Reshaping a nanobody against PqqD

The nanobody covers a surface where the target's strands lie beside its helices. The target is PqqD, a peptide chaperone of pyrroloquinoline quinone biosynthesis, from Actinomycetes. Nothing here is measured: every structure and outcome is a computed prediction.

Target: MVSQASVPRLRPGVRLTRDPARGELALLPEGVVVLNDTAAAVLARCDGASTVAEIVARLAAEYDDVCAADVTELLDRLARRRVVALDG

Starting nanobody: EVQLVESGGGTVQPGGSLRLSCEVSGTISNLVSLGWDRQAPGKQRELVATIWVSGRTSYADSVKGRFAISRDKDKNTVYLEMNNLKPEDTAVYYCDVLDSGGSPHVAILSWGQGTQVTVSS

The two are predicted to dock like this:
Amino acid sequence: MVSQASVPRLRPGVRLTRDPARGELALLPEGVVVLNDTAAAVLARCDGASTVAEIVARLAAEYDDVCAADVTELLDRLARRRVVALDG
Amino acid sequence: EVQLVESGGGTVQPGGSLRLSCEVSGTISNLVSLGWDRQAPGKQRELVATIWVSGRTSYADSVKGRFAISRDKDKNTVYLEMNNLKPEDTAVYYCDVLDSGGSPHVAILSWGQGTQVTVSS
């Protein structure tokens, strides 16, 4: 379960890239997740050192619609898909 | 889970035509699009054609005017009509589905097992 105190990091084998046809992607050993700009920005900050709360605070300065509930739900989905791992 | 099964591949001479089919089954939470990708030996996988849930279509430049994607909602099937085939169209063709799962931020891209298309003289 993801909380604002959680510390996310990309799992081993996950790569972030930009595809001309599909935009921002997270490449996994067994699949691909297509990301919008907000999701890509969240994942770029999943460094294993920042809490969800800190990530939300930084993104709120750049995006009007960022809230903690959205980021928490996003990371929960991505943890279930083995894109991120959570410390904390 | 969604399952995708491609069929209709084969060997054809240059200038020929093939029609690929993809049967879609299983659970899709929020369909965004269906499409076709291809991968030639030693090459990266390439998006060839997309049909969005709206019915809008898009194509890679290399196949515009020759390929047509379509969908039959009643049969839960997506098609790729390939005309005026060229040796460079030789590849394994994969049906894909993009499912947002109700998320405004991410979507899961899934593929089938692929069907071989070979264009040779």

Numbering runs sequentially along each chain. The nanobody's CDR3 loop pairs backbone to backbone with target V32, V34 and N36, along a strand, and reaches helical R77 and R81. Mutations are always in the nanobody, and in CDR3 unless noted. Each mutant is compared with its parent, the best design so far.

What do G101P, P104T, V106L and A107R do together? G101, P104 and A107 make backbone hydrogen bonds to target R77, N36 and V34 respectively, while V106 rests on target V33.

Prediction: The modelled interface deteriorates sharply, leaving no reliable pose. Moving a proline may reshape the loop, but no single mutation can be blamed.

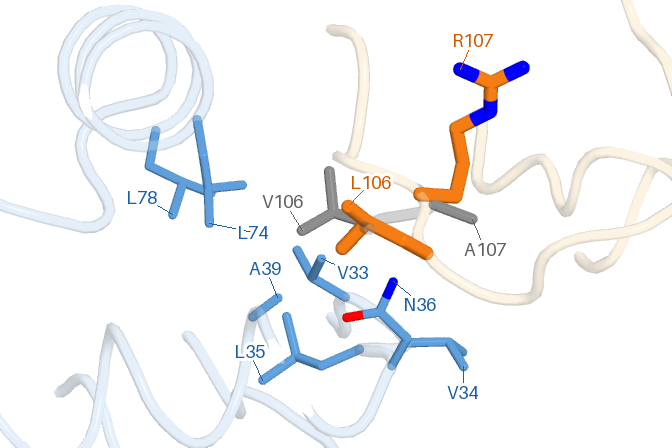
V106L and A107R near target V33, V34 and L35, with old side chains gray, new ones orange and target residues blue. Each close-up shows one of several predicted models, with close polar atoms joined by dashes; the description keeps to bonds found in a majority of the models.

What follows from L109W? The leucine lies against target R22 and V32 and pairs with the V32 backbone.

Prediction: Predicted affinity decreases greatly, and the nanobody cannot be placed with confidence. Tryptophan may be too bulky here.

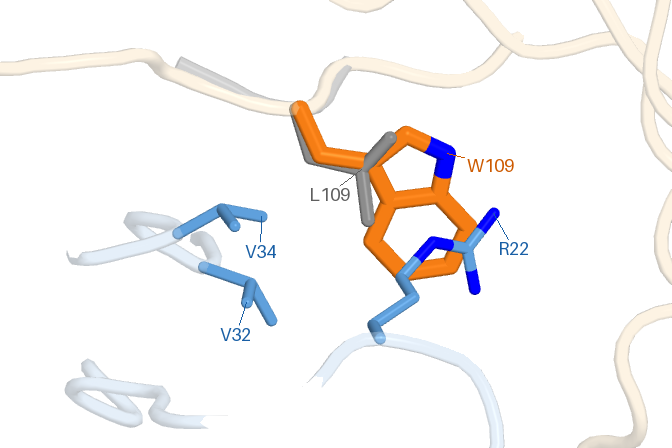
L109W, overlaid on the parent's pose, with target R22, V32 and V34.

How do D96R, G102L, S103H and A107H fare? D96 forms a salt bridge with target R22, G102 grazes R77, S103 leans on R77, and A107 pairs with V34.

Prediction: The set is predicted to impair binding severely. No dependable pose emerges. Repulsion between R96 and target R22 is one possible cause.

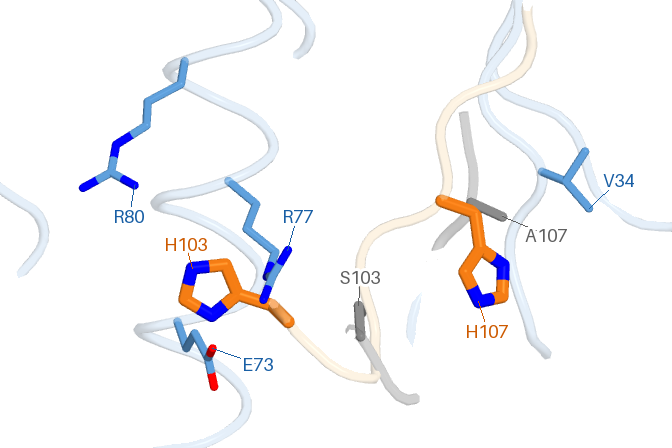
A107H and S103H, overlaid on the parent's pose, with target V34, E73 and R77.

What is the effect of H105Q? The histidine pairs with the backbone of target N36, hydrogen-bonds to that residue through its ring, and touches T38.

Prediction: The modelled interface is far poorer and its geometry uncertain. Glutamine can hydrogen-bond too, so the ring's flat surface may be what is missed.

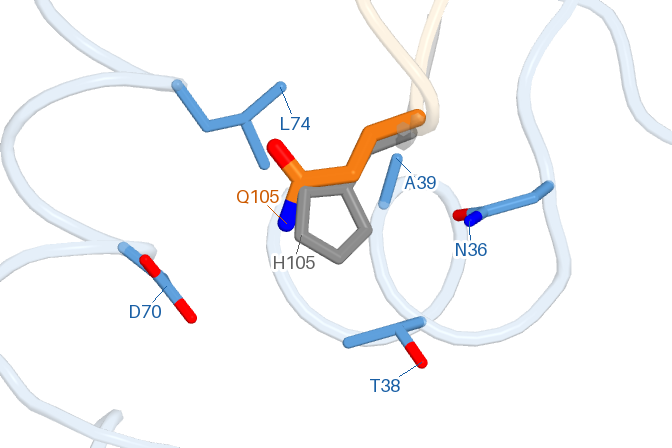
H105Q with target N36, T38 and L74.

What happens with L98I? The leucine sits against target V34.

Prediction: Predicted affinity decreases steeply, with no convincing placement. Isoleucine branches closer to the backbone and may reach V34 less well.

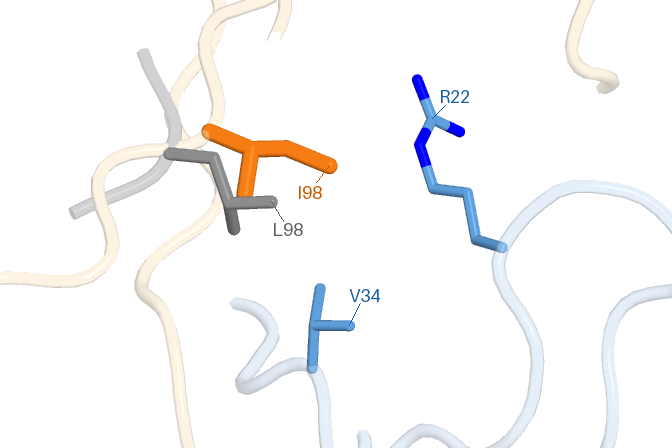
L98I with target R22 and V34.

And H105G, at the histidine that contacts target N36 and T38?

Prediction: This is predicted to impair binding heavily, and the pose is unresolved. Glycine retains the backbone bonding groups, but probably sacrifices packing and loop stiffness.

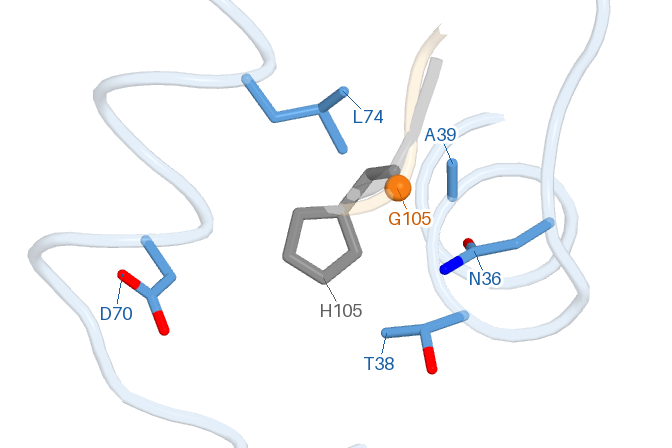
H105G with target N36, T38 and A39.

What does V106F do? The valine packs only against target V33.

Prediction: Predicted affinity increases, and this mutant becomes the parent. The phenyl ring keeps V33 and reaches target L35, L74, R77 and L78. It appears to fill a largely hydrophobic hollow between strand and helix that valine is too short to span.

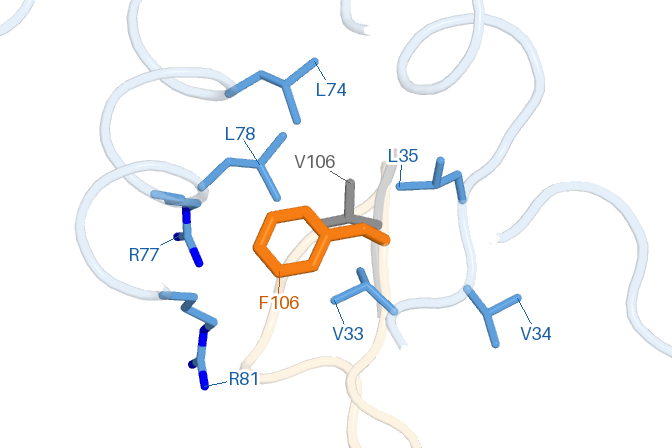
V106F with target V33, L35, L74, R77 and L78.

How do N30G, W52F, L98I and H105F combine? N30 in CDR1 and W52 in CDR2 have no lasting target contact. L98 touches target V34, and H105 engages N36, T38 and now L74.

Prediction: The modelled interface deteriorates, so the parent stays. G30 and F52 remain out of steady contact, and I98 only brushes target R22 and V34. F105 keeps the backbone pairing and adds target D70, but loses the side-chain hydrogen bond. Either loss could contribute.

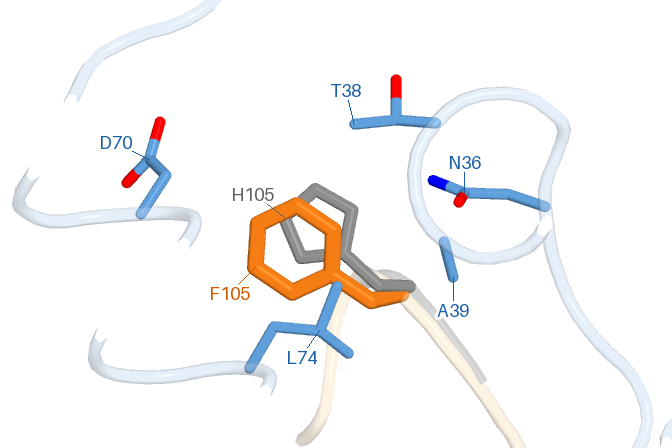
H105F with target N36, T38, D70 and L74.

What comes of A107G? The alanine pairs with the backbone of target V34.

Prediction: Predicted affinity is essentially unchanged, and the parent is kept. Glycine makes the same bond, while nanobody L109 gains contact with V34. The methyl group seems dispensable.

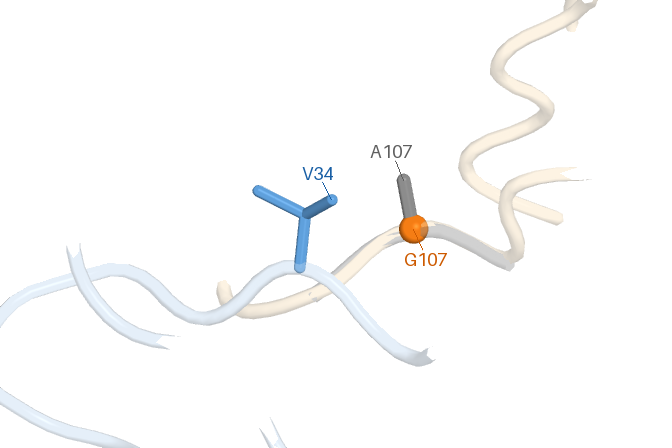
A107G with target V34.

What about D96Y, G101S, F106L and L109V? D96 and G101 bond to target R22 and R77 respectively, F106 occupies the hollow, and L109 meets R22 and V32.

Prediction: Together they are predicted to impair binding greatly. The pose is unreliable. Reduced packing and loss of the acidic side chain are inseparable suspects.

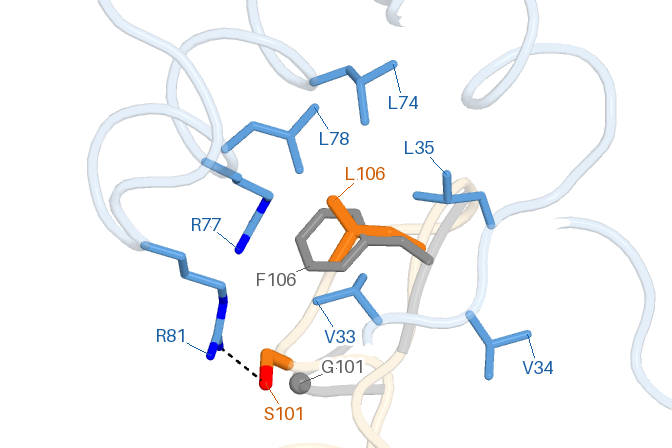
F106L and G101S with target V33, L74, R77 and R81.

How does F106G behave? The ring contacts target V33, L35, L74, R77 and L78.

Prediction: The modelled interface deteriorates drastically, and no clear pose remains. Glycine presumably leaves the hollow empty.

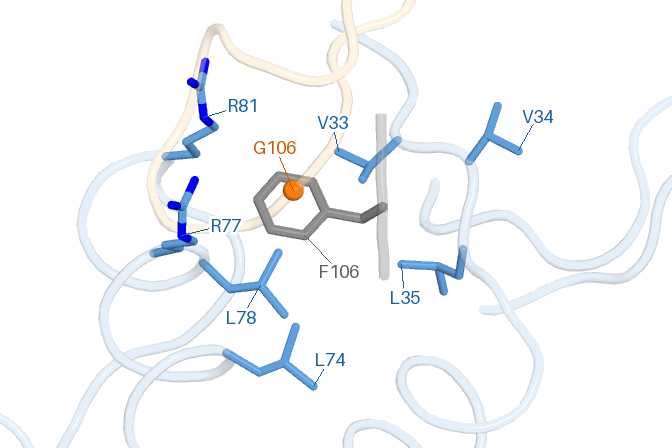
F106G, overlaid on the parent's pose, with target V33, L35, L74 and L78.

What results from L98F, G101R, S103T and L109E? The leucines cover target V34, V32 and R22, while G101 bonds to R77 and S103 skims it.

Prediction: Predicted affinity decreases markedly, without a trustworthy pose. A charge beside target V32 or an arginine near R77 could be costly, though neither is tested alone.

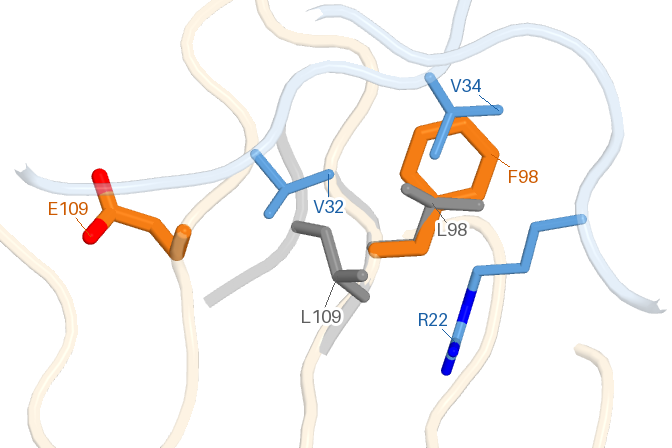
L109E and L98F, overlaid on the parent's pose, with target R22, V32 and V34.

What does G102W bring? The glycine makes only glancing contact with target R77.

Prediction: The modelled interface deteriorates badly. The nanobody shifts, W102 finds no stable partner, and L109 loses its packing on target V32. The loop may need glycine's flexibility here.

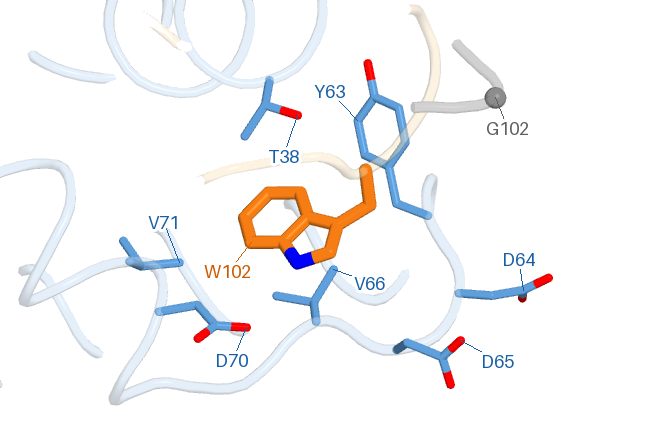
G102W, with the parent overlaid on the new pose, near target T38, Y63 and D70.

What about G101Y? This glycine's backbone hydrogen-bonds to target R77.

Prediction: The mutation is predicted to improve binding and is carried forward. Tyrosine preserves the bond and packs against target R81, although F106 loses touch with L35. An aromatic ring suits arginine's long, flat-ended side chain, which may explain the gain.

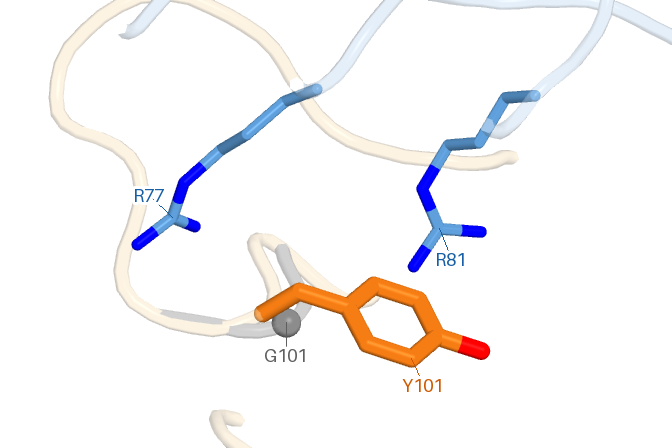
G101Y with target R77 and R81.

How do D96S, F106M, I108L and L109N act together? D96 bridges to target R22, F106 fills the hollow, I108 touches V33 and R81, and L109 meets R22 and V32.

Prediction: Predicted affinity decreases substantially. In a different pose, S96 has no steady contact and M106 moves to target T38, A39, V42, D70 and L74. L108 adds R77 and L78, while N109 bonds to V32, V34 and R81. The loop seems to have slipped along the strand, and its new contacts do not compensate.

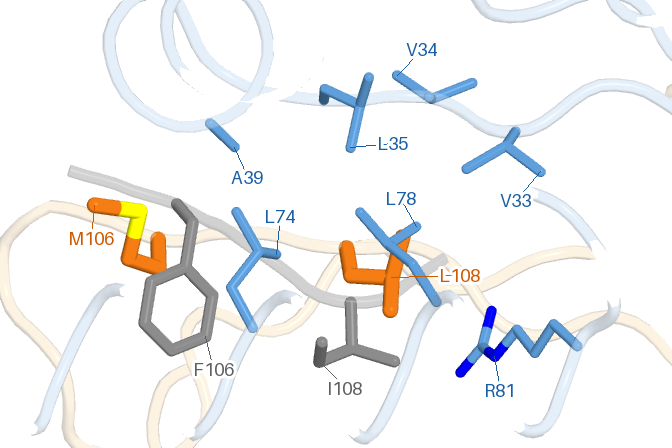
F106M and I108L, with the parent overlaid on the new pose, near target V33, A39, L74 and L78.

What happens with S103N? The serine has only marginal contact with target R77.

Prediction: It is predicted to impair binding strongly, leaving the pose in doubt. The contacts do not explain why.

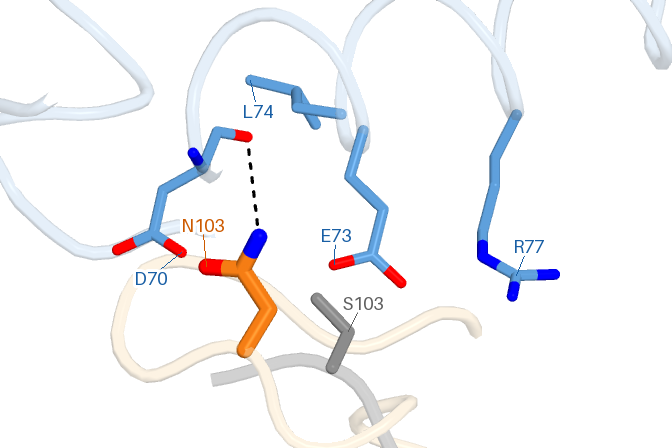
S103N with target E73, L74 and R77.

What does H105W do? In this parent, the histidine hydrogen-bonds to and packs against target N36.

Prediction: The modelled interface holds about level, so the parent stays. Tryptophan keeps the backbone pairing but trades the other N36 contacts for target D70, E73 and L74, and F106 regains L35. Gains and losses apparently cancel.

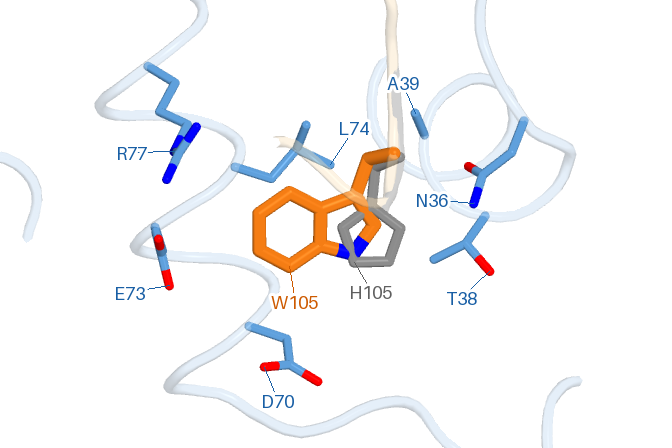
H105W with target N36, D70, E73 and L74.

How do D96N, S103N, H105W and A107G fare together? D96 bridges to target R22, S103 grazes R77, H105 engages N36, and A107 pairs with V34.

Prediction: The modelled interface improves, and all four mutations are kept. N96 gives up the salt bridge and only brushes R22. N103 packs against R77, W105 spreads over target D70, E73, L74 and R77, and F106 recovers L35. Backbone pairing at 105 and 107 persists. Separately, S103N is harmful, H105W and A107G are neutral, and D96N is untested, so the gain may depend on the combination.

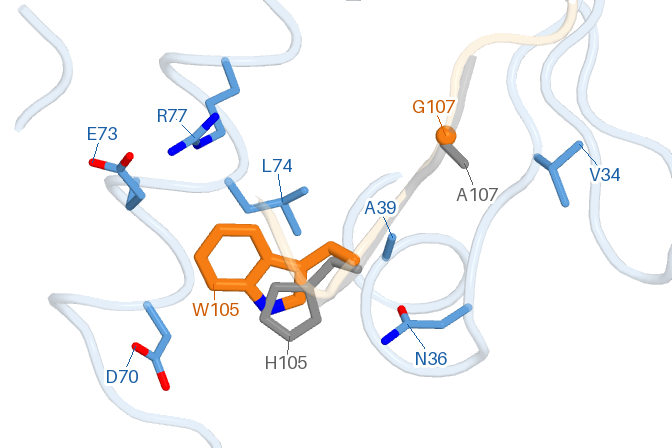
H105W and A107G with target V34, N36, D70, E73, L74 and R77.

This mutant is the best overall, with a confidently modelled interface and predicted affinity far above the starting design's. It carries D96N, G101Y, S103N, H105W, V106F and A107G.

Final nanobody: EVQLVESGGGTVQPGGSLRLSCEVSGTISNLVSLGWDRQAPGKQRELVATIWVSGRTSYADSVKGRFAISRDKDKNTVYLEMNNLKPEDTAVYYCNVLDSYGNPWFGILSWGQGTQVTVSS

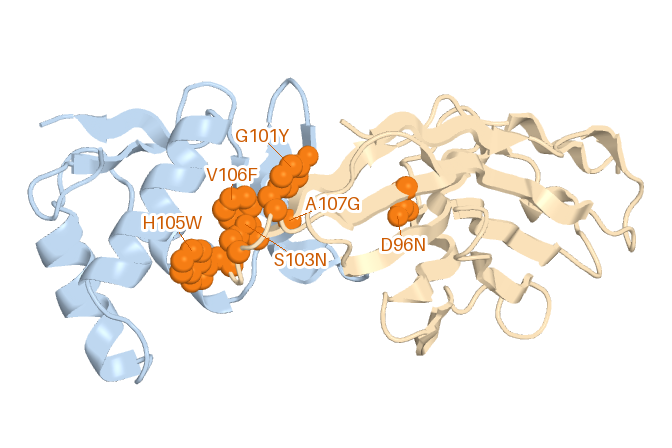
The final complex, with the target pale blue, the nanobody pale orange and side chains that differ from the start as orange spheres.

The predictions favor a CDR3 whose backbone at 105, 107 and 109 pairs with target N36, V34 and V32, with aromatic side chains reaching the helical surface. The clearest individual gains are phenylalanine at 106, in the hollow around target V33, L35, L74 and L78, and tyrosine at 101, against R81. Position 105 appears to prefer histidine or tryptophan, and every favored design has a small residue at 107.

They also favor retaining nanobody L98, I108 and L109 over the target's strand valines. Framework D37 keeps a salt bridge to target R22, with L47 packed alongside and W111 on V32, though none of these is varied. The salt bridge from 96 can be spared in the final combination, and N103 is supported only there. The modelled results argue against tryptophan at 102 or 109, isoleucine at 98, glutamine or glycine at 105, and emptying the hollow at 106.